Nanobody mutations at a helical site on KHG-KDPG aldolase

A methionine on one helix of the target, the KHG-KDPG bifunctional aldolase from Gloeobacterales, offered a flexible, nonpolar side chain for a nanobody to settle against. Nothing was measured in a lab: the structures were predicted, and each outcome was judged from the computed interface.

Target sequence: MSHALCHRFIEHRLLAIVRADSAPAALAIGRAVVTGGFRLVEVTLTTPGAEQVVGELRGSGGEVLVGCGTVLTPEAARRAIGWGAHFVVSPHTDPEIIATAHQLGALAIGGALTPNEIVAAWQAGADLIKVFPVAQVGGLAYLKALRGPFPDLPLLPTGGIGEDDYLDYLAAGATAVGVGQALAPQGEVREGRWGTVAGRASDWVMRLAEGNGCLVPGERR

Starting nanobody: QVQLQESGGGLVQAGGSLRLSCAASGSDFSSLNIGWYRQAPGKEREFVAAITDDGLTEYRDSVKGRFTISRDNAKNTVYLQMNSLKPEDTAVYYCAALDLSGEDFKTYWGQGTQVTVSS

Backbone model:
């Protein structure tokens, strides 16, 4: 890890992926998960008003890193970084996107699924490698298999990870995990249940922190 | 190292108010996220409210509008003002601090203060 911001993924390990039907909803989700203790937030470019959401969340306290996801071209990367994004995330690996992000001082998270694609992303200079969509190819067992040949690559499994398995992915060697709808389900978003979203985010952060201690208590200690 | 001490719990009738305090010592208080959690007998610990180092707040839906979290950085203290209390608010209330400023997460818990709301 040569970029100072890469250490933030190792430290916080939980990446909230925010996709919403409106800028107000996306901002509310982002604020709720940050209030709960998340410090890594990705706003998808498919979210309406993503520029506004990135700008507002960048102004949040607590040294929050804000990035843009669904970055499919170098031009999209330039725009996102121009808005103030600290990192860009692609579902695939394009070496030109990675180079563009680095030239502009941002992290690049390259998407991959297979061993060849993982190696290609690493060789192209990705700071982390998004293994996506991990659930569709075997989930936790798939990550464990990848860790045989790739014990030290910075892997970010994403897709279908939730309350019942995010800690298992981290224990199996994920550098960080990407979580989305499990953290902020559409029903709660539609009803504006931001306290419920923040409480879930808080529970996930606190369970991770407790797992790092000497004893792993029952969740109801 | 952060040490947390809660105070302000007690017995109160439904509709009453209490103010909980969480005093912190030992670390840079202004960089901490502070939250209140509660646990009733036989139930899982649940989120009540949190305040970030820069003042963002969120509340459990069932307490929103009744409870207010605040912080006083000069006194290294976080408060939970609890109004319109209901019997279902009865629990041990814990203050917790999450220090995200270092390379490792560090969580600090207080010992808890009992809140009992009589019907």
């Amino acid at each position: 890890m040569s970029h100072a911001l890469c250490h933030r993924f190792i430290e916080h390990r939980l990446l909230a992926i925010v996709r919403a039907d409106s800028a107000p909803a996306a901002l509310a989700i982002g604020r709720a998960v940050v209030t709960g203790g998340f410090r890594l937030v990705e706003v998808t470019l498919t979210t309406p008003g993503a520029e506004q959401v990135v700008g507002e969340l960048r102004g949040s306290g607590g040294e929050v890193l804000v990035g843009c996801g669904t970055v499919l071209t170098p031009e999209a990367a330039r725009r996102a970084i121009g808005w103030g994004a600290h990192f860009v995330v692609s579902p695939h690996t394009d070496p030109e996107i990675i180079a563009t992000a680095h030239q502009l001082g941002a992290l690049a998270i390259g998407g991959a699924l297979t061993p060849n694609e993982i190696v290609a992303a690493w060789q192209a200079g990705a700071d982390l490698i998004k293994v996506f969509p991990v659930a569709q190819v075997g989930g936790l067992a798939y990550l464990k298999a990848l860790r045989g040949p790739f014990p030290d690559l910075p892997l970010l499994p994403t897709g279908g990870i939730g309350e019942d398995d995010y800690l298992d992915y981290l224990a199996a060697g994920a550098t960080a995990v990407g979580v989305g709808q499990a953290l902020a389900p559409q029903g709660e978003v539609r009803e504006g249940r931001w306290g419920t979203v923040a409480g879930r985010a808080s529970d996930w952060v606190m369970r991770l922190a407790e797992g790092n201690g000497c004893l792993v208590p029952g969740e109801r200690r | 190292q952060v040490q947390l001490q809660e105070s302000g719990g007690g017995l109160v009738q439904a509709g009453g108010s209490l103010r909980l305090s969480c005093a912190a010592s030992g670390s840079d208080f202004s960089s901490l996220n502070i939250g209140w959690y509660r646990q009733a007998p036989g139930k899982e610990r649940e989120f009540v409210a949190a305040i970030t180092d820069d003042g963002l707040t969120e509340y459990r839906d069932s307490v929103k509008g009744r409870f207010t979290i605040s912080r006083d950085n000069a006194k290294n203290t976080v408060y939970l003002q609890m109004n319109s209390l209901k019997p279902e608010d009865t629990a041990v209330y814990y203050c917790a601090a999450l220090d995200l400023s270092g390379e490792d997460f560090k969580t600090y818990w207080g010992q808890g203060t009992q809140v009992t709301v009589s019907s």

Residues are numbered sequentially along each chain, not by an antibody scheme. In the starting model, that methionine, Met206, lay against the binder's Tyr37, Thr107 and Trp109. The binder's CDR2 covered target Thr35, its CDR1 reached target Arg39, and its CDR3 lay across target His12 and Val205.

Round 1. A50N/T52F changed two CDR2 residues beside target Thr35, which Ala50 had grazed and Thr52 had rested against. The pair came out behind the starting design in the prediction and was dropped. The variant could not be placed reliably on the target. The larger side chains may have crowded Thr35, though neither was tested alone.

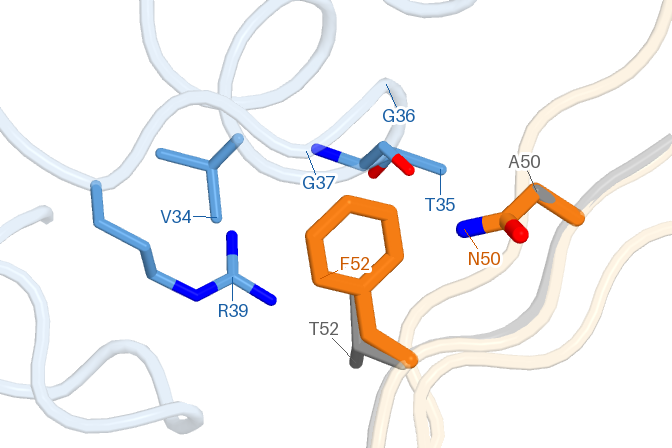
A50N/T52F laid onto the earlier pose near target Val34, Thr35 and Arg39, with old side chains gray, new ones orange and target residues blue. Here and below, any dashes link polar atoms that lie close in one sampled model; only those that persist from model to model count as bonds in the text.

Round 2. T57P/L100F altered CDR2's Thr57, which had just reached target Thr35, and CDR3's Leu100, which had lain against target His12 and Arg39. This combination was expected to reduce affinity, so the starting design stayed. No dependable pose emerged. Proline may have strained the CDR2 backbone, but its effect could not be separated from that of phenylalanine.

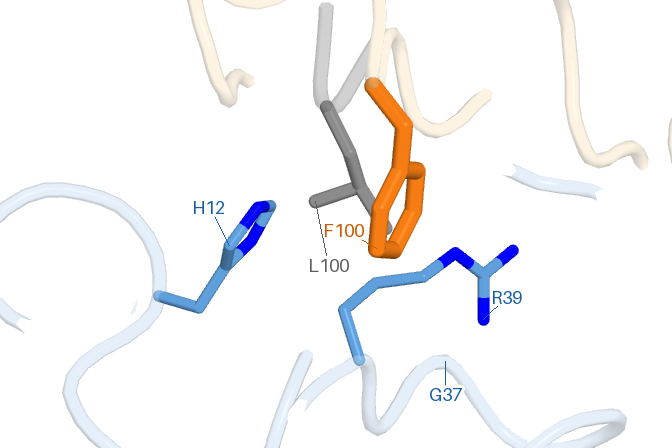
L100F laid onto the earlier pose beside target His12, Gly37 and Arg39.

Round 3. E58D/Y59W shortened one CDR2 side chain and enlarged the next. Glu58 had stretched along target Thr35, Trp194 and Ala198, while Tyr59 had only brushed target Gly195. The variant fell behind in the prediction and was set aside. Its placement was uncertain. Aspartate keeps the charge with one less methylene and may have fallen short of that surface, although the bulky tryptophan could also have contributed.

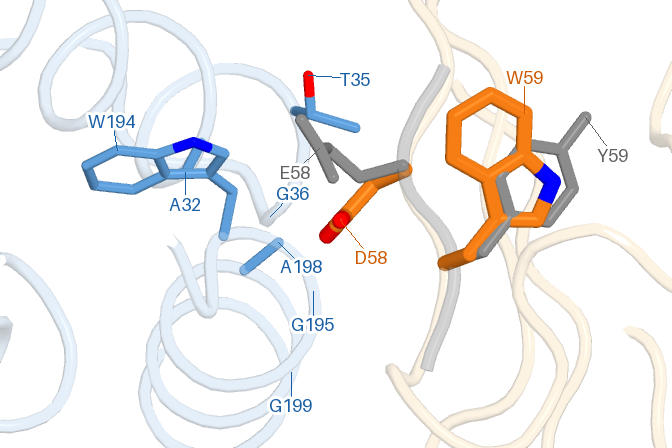
E58D/Y59W overlaid on the earlier pose near target Thr35, Trp194, Gly195 and Ala198.

Round 4. A96K put lysine at the base of CDR3, where alanine had lightly touched target Met206. It came out behind in the prediction and was not kept. The new contacts were unresolved, but a long, charged side chain was probably hard to accommodate beside the nonpolar methionine.

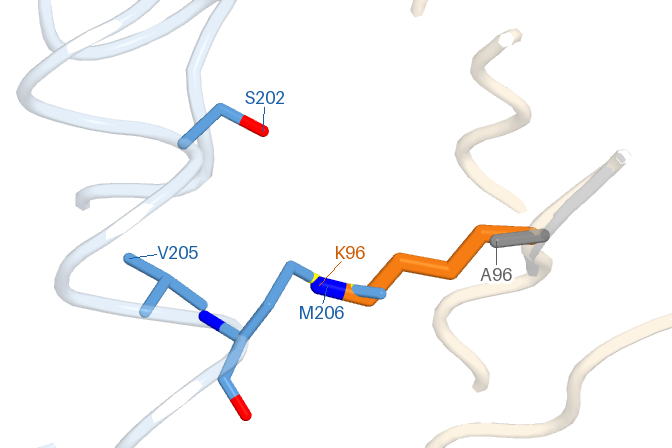
A96K laid onto the earlier pose beside target Ser202, Val205 and Met206.

Round 5. E58R/Y59H reversed the charge of the binder residue lying on target Thr35, Trp194 and Ala198, and placed histidine near target Gly195. Affinity was expected to drop, leaving the starting design in place. No trustworthy pose was obtained. Arginine's size or charge may have suited the patch poorly, though the histidine's share was unknown.

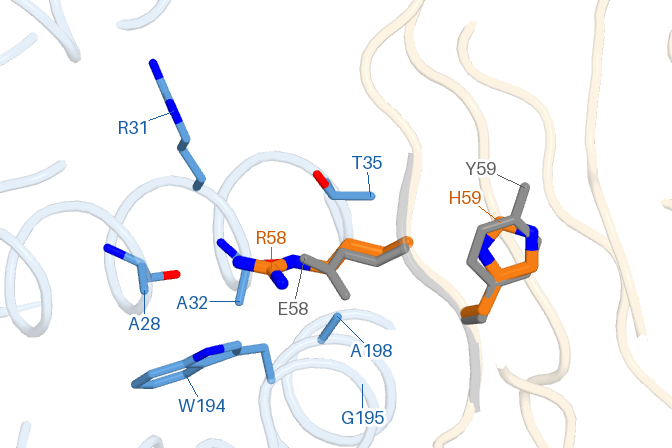
E58R/Y59H overlaid on the earlier pose near target Arg31, Thr35, Trp194 and Ala198.

Round 6. E58I changed the same glutamate alone, presenting a branched hydrocarbon to target Thr35, Trp194 and Ala198. The prediction put it behind the starting design, and it was discarded. Although its contacts were uncertain, the result suggested that nonpolar character was not enough here, and that glutamate's reach or polar tip mattered.

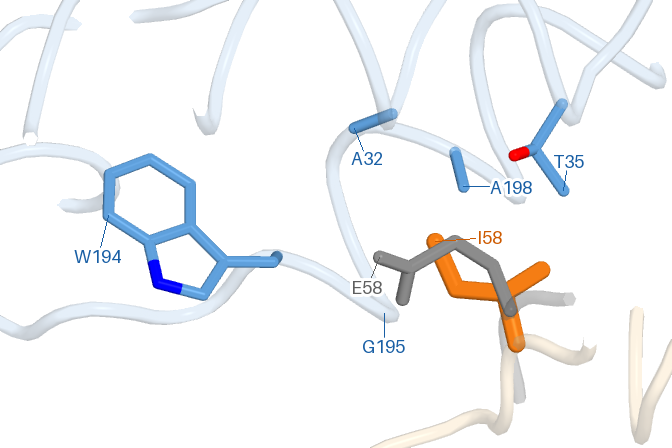
E58I with target Thr35, Trp194, Gly195 and Ala198.

Round 7. D104R reversed the charge of a CDR3 residue that had made no lasting contact with the target. It came out ahead in the prediction and became the best design so far. Arg104 only skimmed target Asn212, too little to explain the gain. One possibility was that a positive charge sat more comfortably than a negative one near target Glu11.

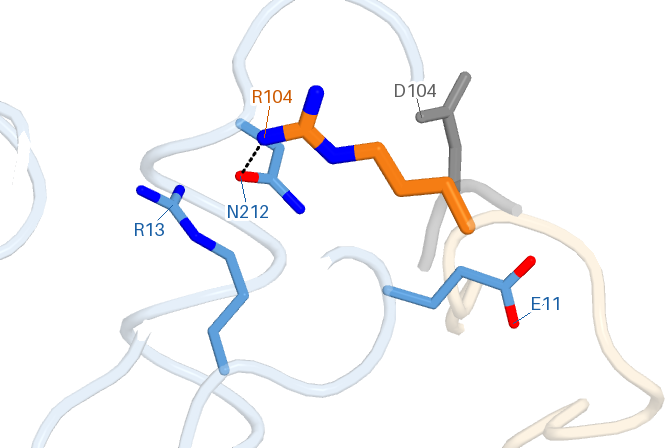
D104R with target Glu11, Arg13 and Asn212.

Round 8. N33D, made on the D104R design, replaced the CDR1 asparagine that had hydrogen-bonded to target Arg39. It was expected to reduce affinity sharply and was dropped. A salt bridge might have seemed likely, but no reliable pose supported one. A carboxylate is costly to strip of water and lacks the amide's ability to donate hydrogen bonds, which may have mattered near the target's backbone carbonyls.

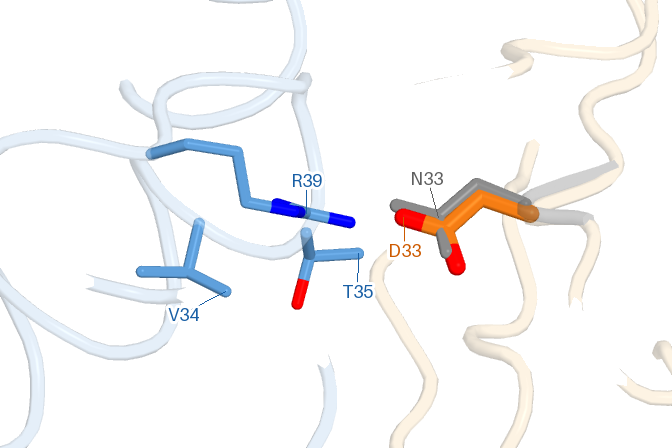
N33D laid onto the earlier pose beside target Val34, Thr35 and Arg39.

Round 9. L56T exchanged a CDR2 leucine that had leaned on target Arg31 for a smaller, more polar residue. The variant finished far behind in the prediction and was not retained. Its position on the target was unclear. Leucine can cover the hydrocarbon stem of an arginine, and threonine was probably too short to do so.

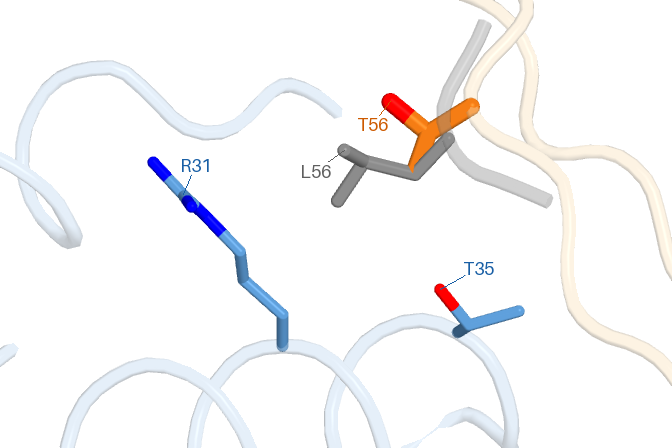
L56T with target Arg31 and Thr35.

Round 10. F105I replaced the CDR3 ring that had sat among target His12, Val205, Leu208 and Ala209. The mutation was expected to enhance affinity greatly and was carried forward with D104R. Ile105 kept those contacts except Leu208, and its backbone hydrogen-bonded to target Asn212. Binder Leu98 also came to rest on target Met206. The smaller side chain may have let the whole loop seat more closely.

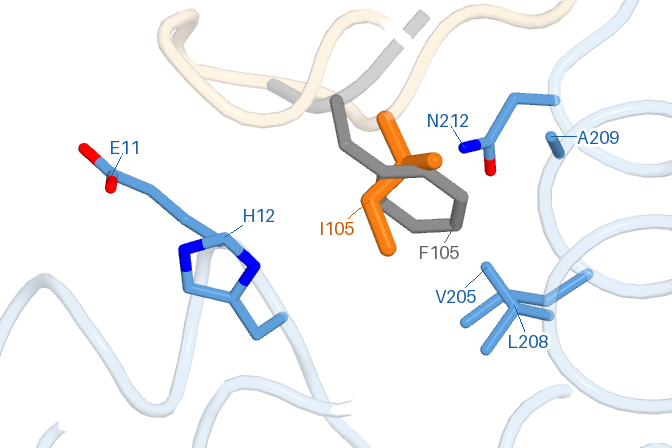
F105I with target His12, Val205, Leu208, Ala209 and Asn212.

Round 11. I34M/D54S changed CDR1's Ile34, which had no persistent target contact, and CDR2's Asp54, which had lain against target Gly61. The pair moved ahead in the prediction, and both mutations were kept. Ser54 hydrogen-bonded to the backbone of target Ser60, while Met34 stayed out of the interface. Binder Tyr37 gained a hydrogen bond to target Asp203, but binder Asp53 lost its bond to the backbone of target Gly62, and binder Asp61 lost its salt bridge with target Arg193. A small hydroxyl may have suited the target loop better than a carboxylate, though an indirect effect of Met34 remained possible.

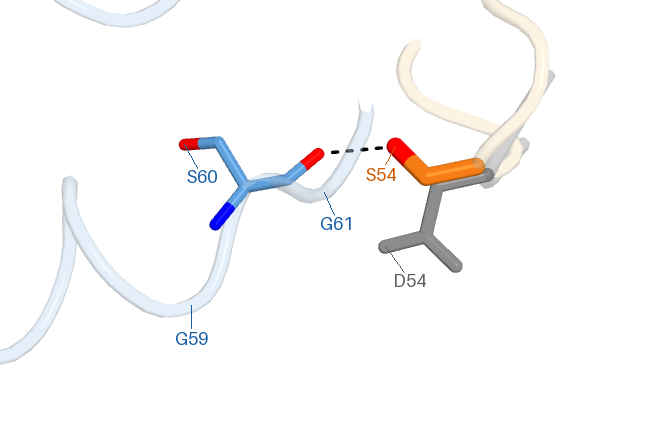
D54S with target Gly59, Ser60 and Gly61.

Round 12. E58N/L98E altered binder Glu58, still on target Thr35, Trp194 and Ala198, and CDR3's Leu98, which had touched target Val205. The prediction placed the variant far behind the best design so far, and it was discarded. No clear pose formed. Shortening residue 58 and pressing a charge against valine were both plausible costs.

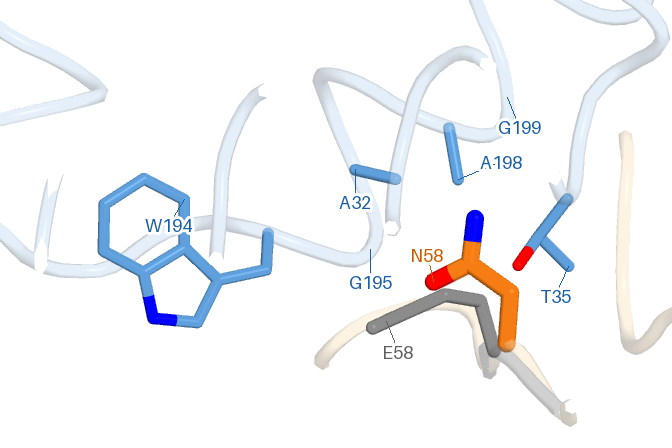
E58N overlaid on the earlier pose near target Thr35, Trp194 and Ala198.

Round 13. L100Y/T107G changed two CDR3 residues. Leu100 had by then been lying against target Gly37 and Arg39, and Thr107 against target Ala209 and Glu210. Together they were expected to enhance affinity, and both were carried forward. Tyr100 spanned target His12, Gly37 and Arg39 and hydrogen-bonded to the Gly37 backbone, whereas Gly107 only grazed target Met206 and Ala209. Binder Asn33 gained a bond to the backbone of target Thr35, and binder Asp61 recovered its salt bridge with target Arg193. The gain may have come from the tyrosine, from the room glycine left, or from both.

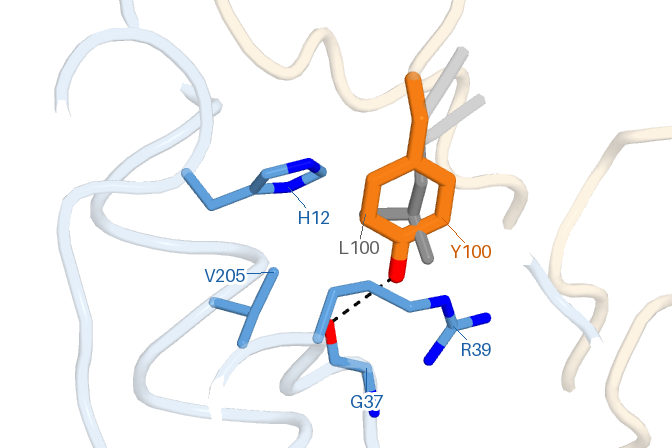
L100Y with target His12, Gly37, Arg39 and Val205.

Round 14. N33H replaced the binder asparagine that had been bonding to both target Arg39 and the Thr35 backbone. It came out about level in the prediction, so Asn33 stayed. His33 kept the backbone bond and lay against target Thr35 and Gly36, but gave up the bond to Arg39. Binder Glu58 and Asp61 gained contact with target Gly195, while Asp61 lost target Arg193 and binder Tyr100 lost its packing against target Gly37. These shifts may have cancelled out, with histidine tolerated because it could still donate a hydrogen bond.

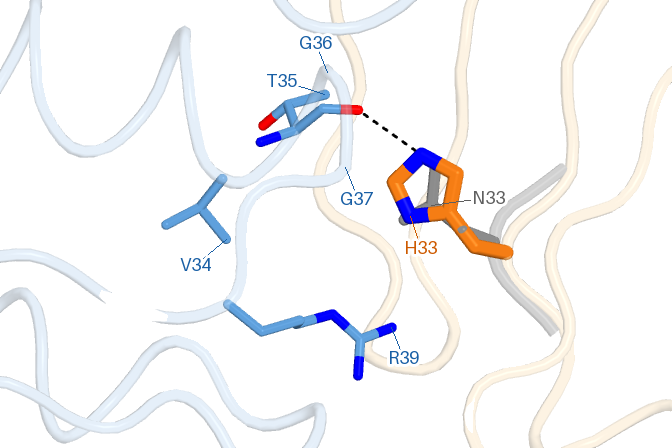
N33H with target Thr35, Gly36 and Arg39.

Round 15. Y59F/K106L changed two binder residues at the margins: Tyr59 had brushed target Gly195, and Lys106 had just reached target Ala209 and Asn212. The pair was expected to reduce affinity substantially and was dropped. The variant had no reliable pose, and such light contacts did not explain so large a loss.

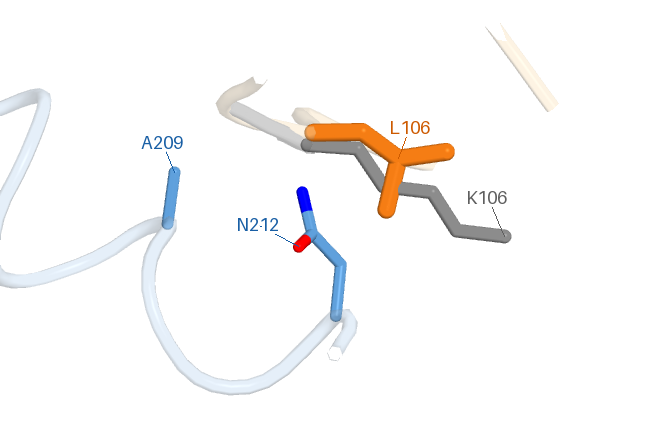
K106L laid onto the earlier pose beside target Ala209 and Asn212.

Round 16. T52I swapped the CDR2 threonine resting on target Thr35 for a nonpolar residue with similar branching. Predicted affinity was essentially unchanged, and Thr52 was retained. Ile52 touched target Thr35 and Gly61, and binder Glu58 and Asp61 settled against target Gly195, but binder Asn33 lost its bond to the Thr35 backbone. The added packing may have offset that loss.

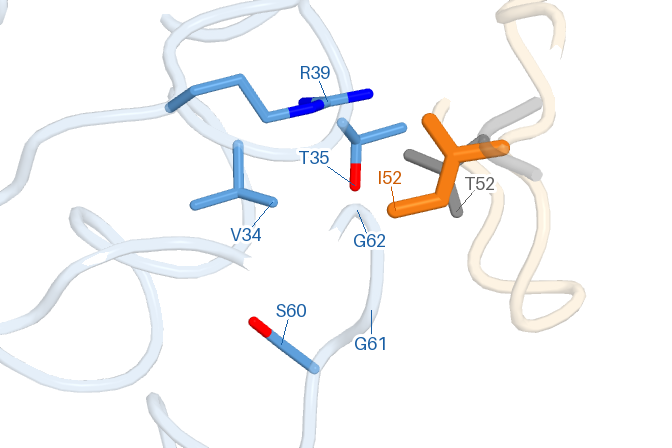
T52I with target Thr35, Arg39, Ser60 and Gly61.

The best design overall was that of round 13. It carried I34M/D54S/L100Y/D104R/F105I/T107G and came out far ahead of the start in the prediction, with a confidently modelled interface.

Final nanobody: QVQLQESGGGLVQAGGSLRLSCAASGSDFSSLNMGWYRQAPGKEREFVAAITDSGLTEYRDSVKGRFTISRDNAKNTVYLQMNSLKPEDTAVYYCAALDYSGERIKGYWGQGTQVTVSS

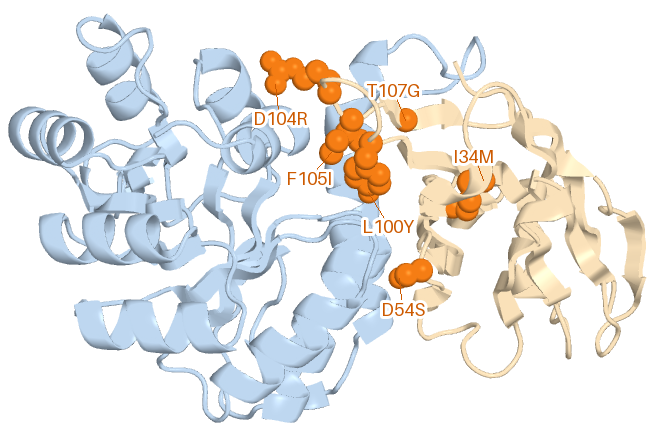
The whole final complex, with the target pale blue, the binder pale orange and side chains that differ from the start as orange spheres.

Against this target, the predictions favored compact, nonpolar side chains over the helix bearing Val205 and Met206. Binder Ala96, Leu98 and Ile105 filled that role, with isoleucine strongly preferred to phenylalanine at 105. Framework residues, never varied, also carried the modelled interface: Trp109 on target Met206, Phe47 on target Ala198 and Gly199, Tyr37 bonding to target Ser202 and Asp203, and Asp61 paired with target Arg193.

Around target Thr35 and Arg39, the predictions favored a hydrogen-bond donor at binder position 33, threonine or isoleucine at 52, leucine at 56 and glutamate at 58. Binder Ser54 and Tyr100 bonded to the backbone of target loops, though each was favored only as part of a pair. Arginine was preferred to aspartate at binder position 104, where it ultimately bonded to the backbone of target Ile10 despite the like charge of target Arg13 nearby. The binder changes they most clearly argued against were aspartate at 33, threonine at 56 and lysine at 96, along with every variant that replaced Glu58.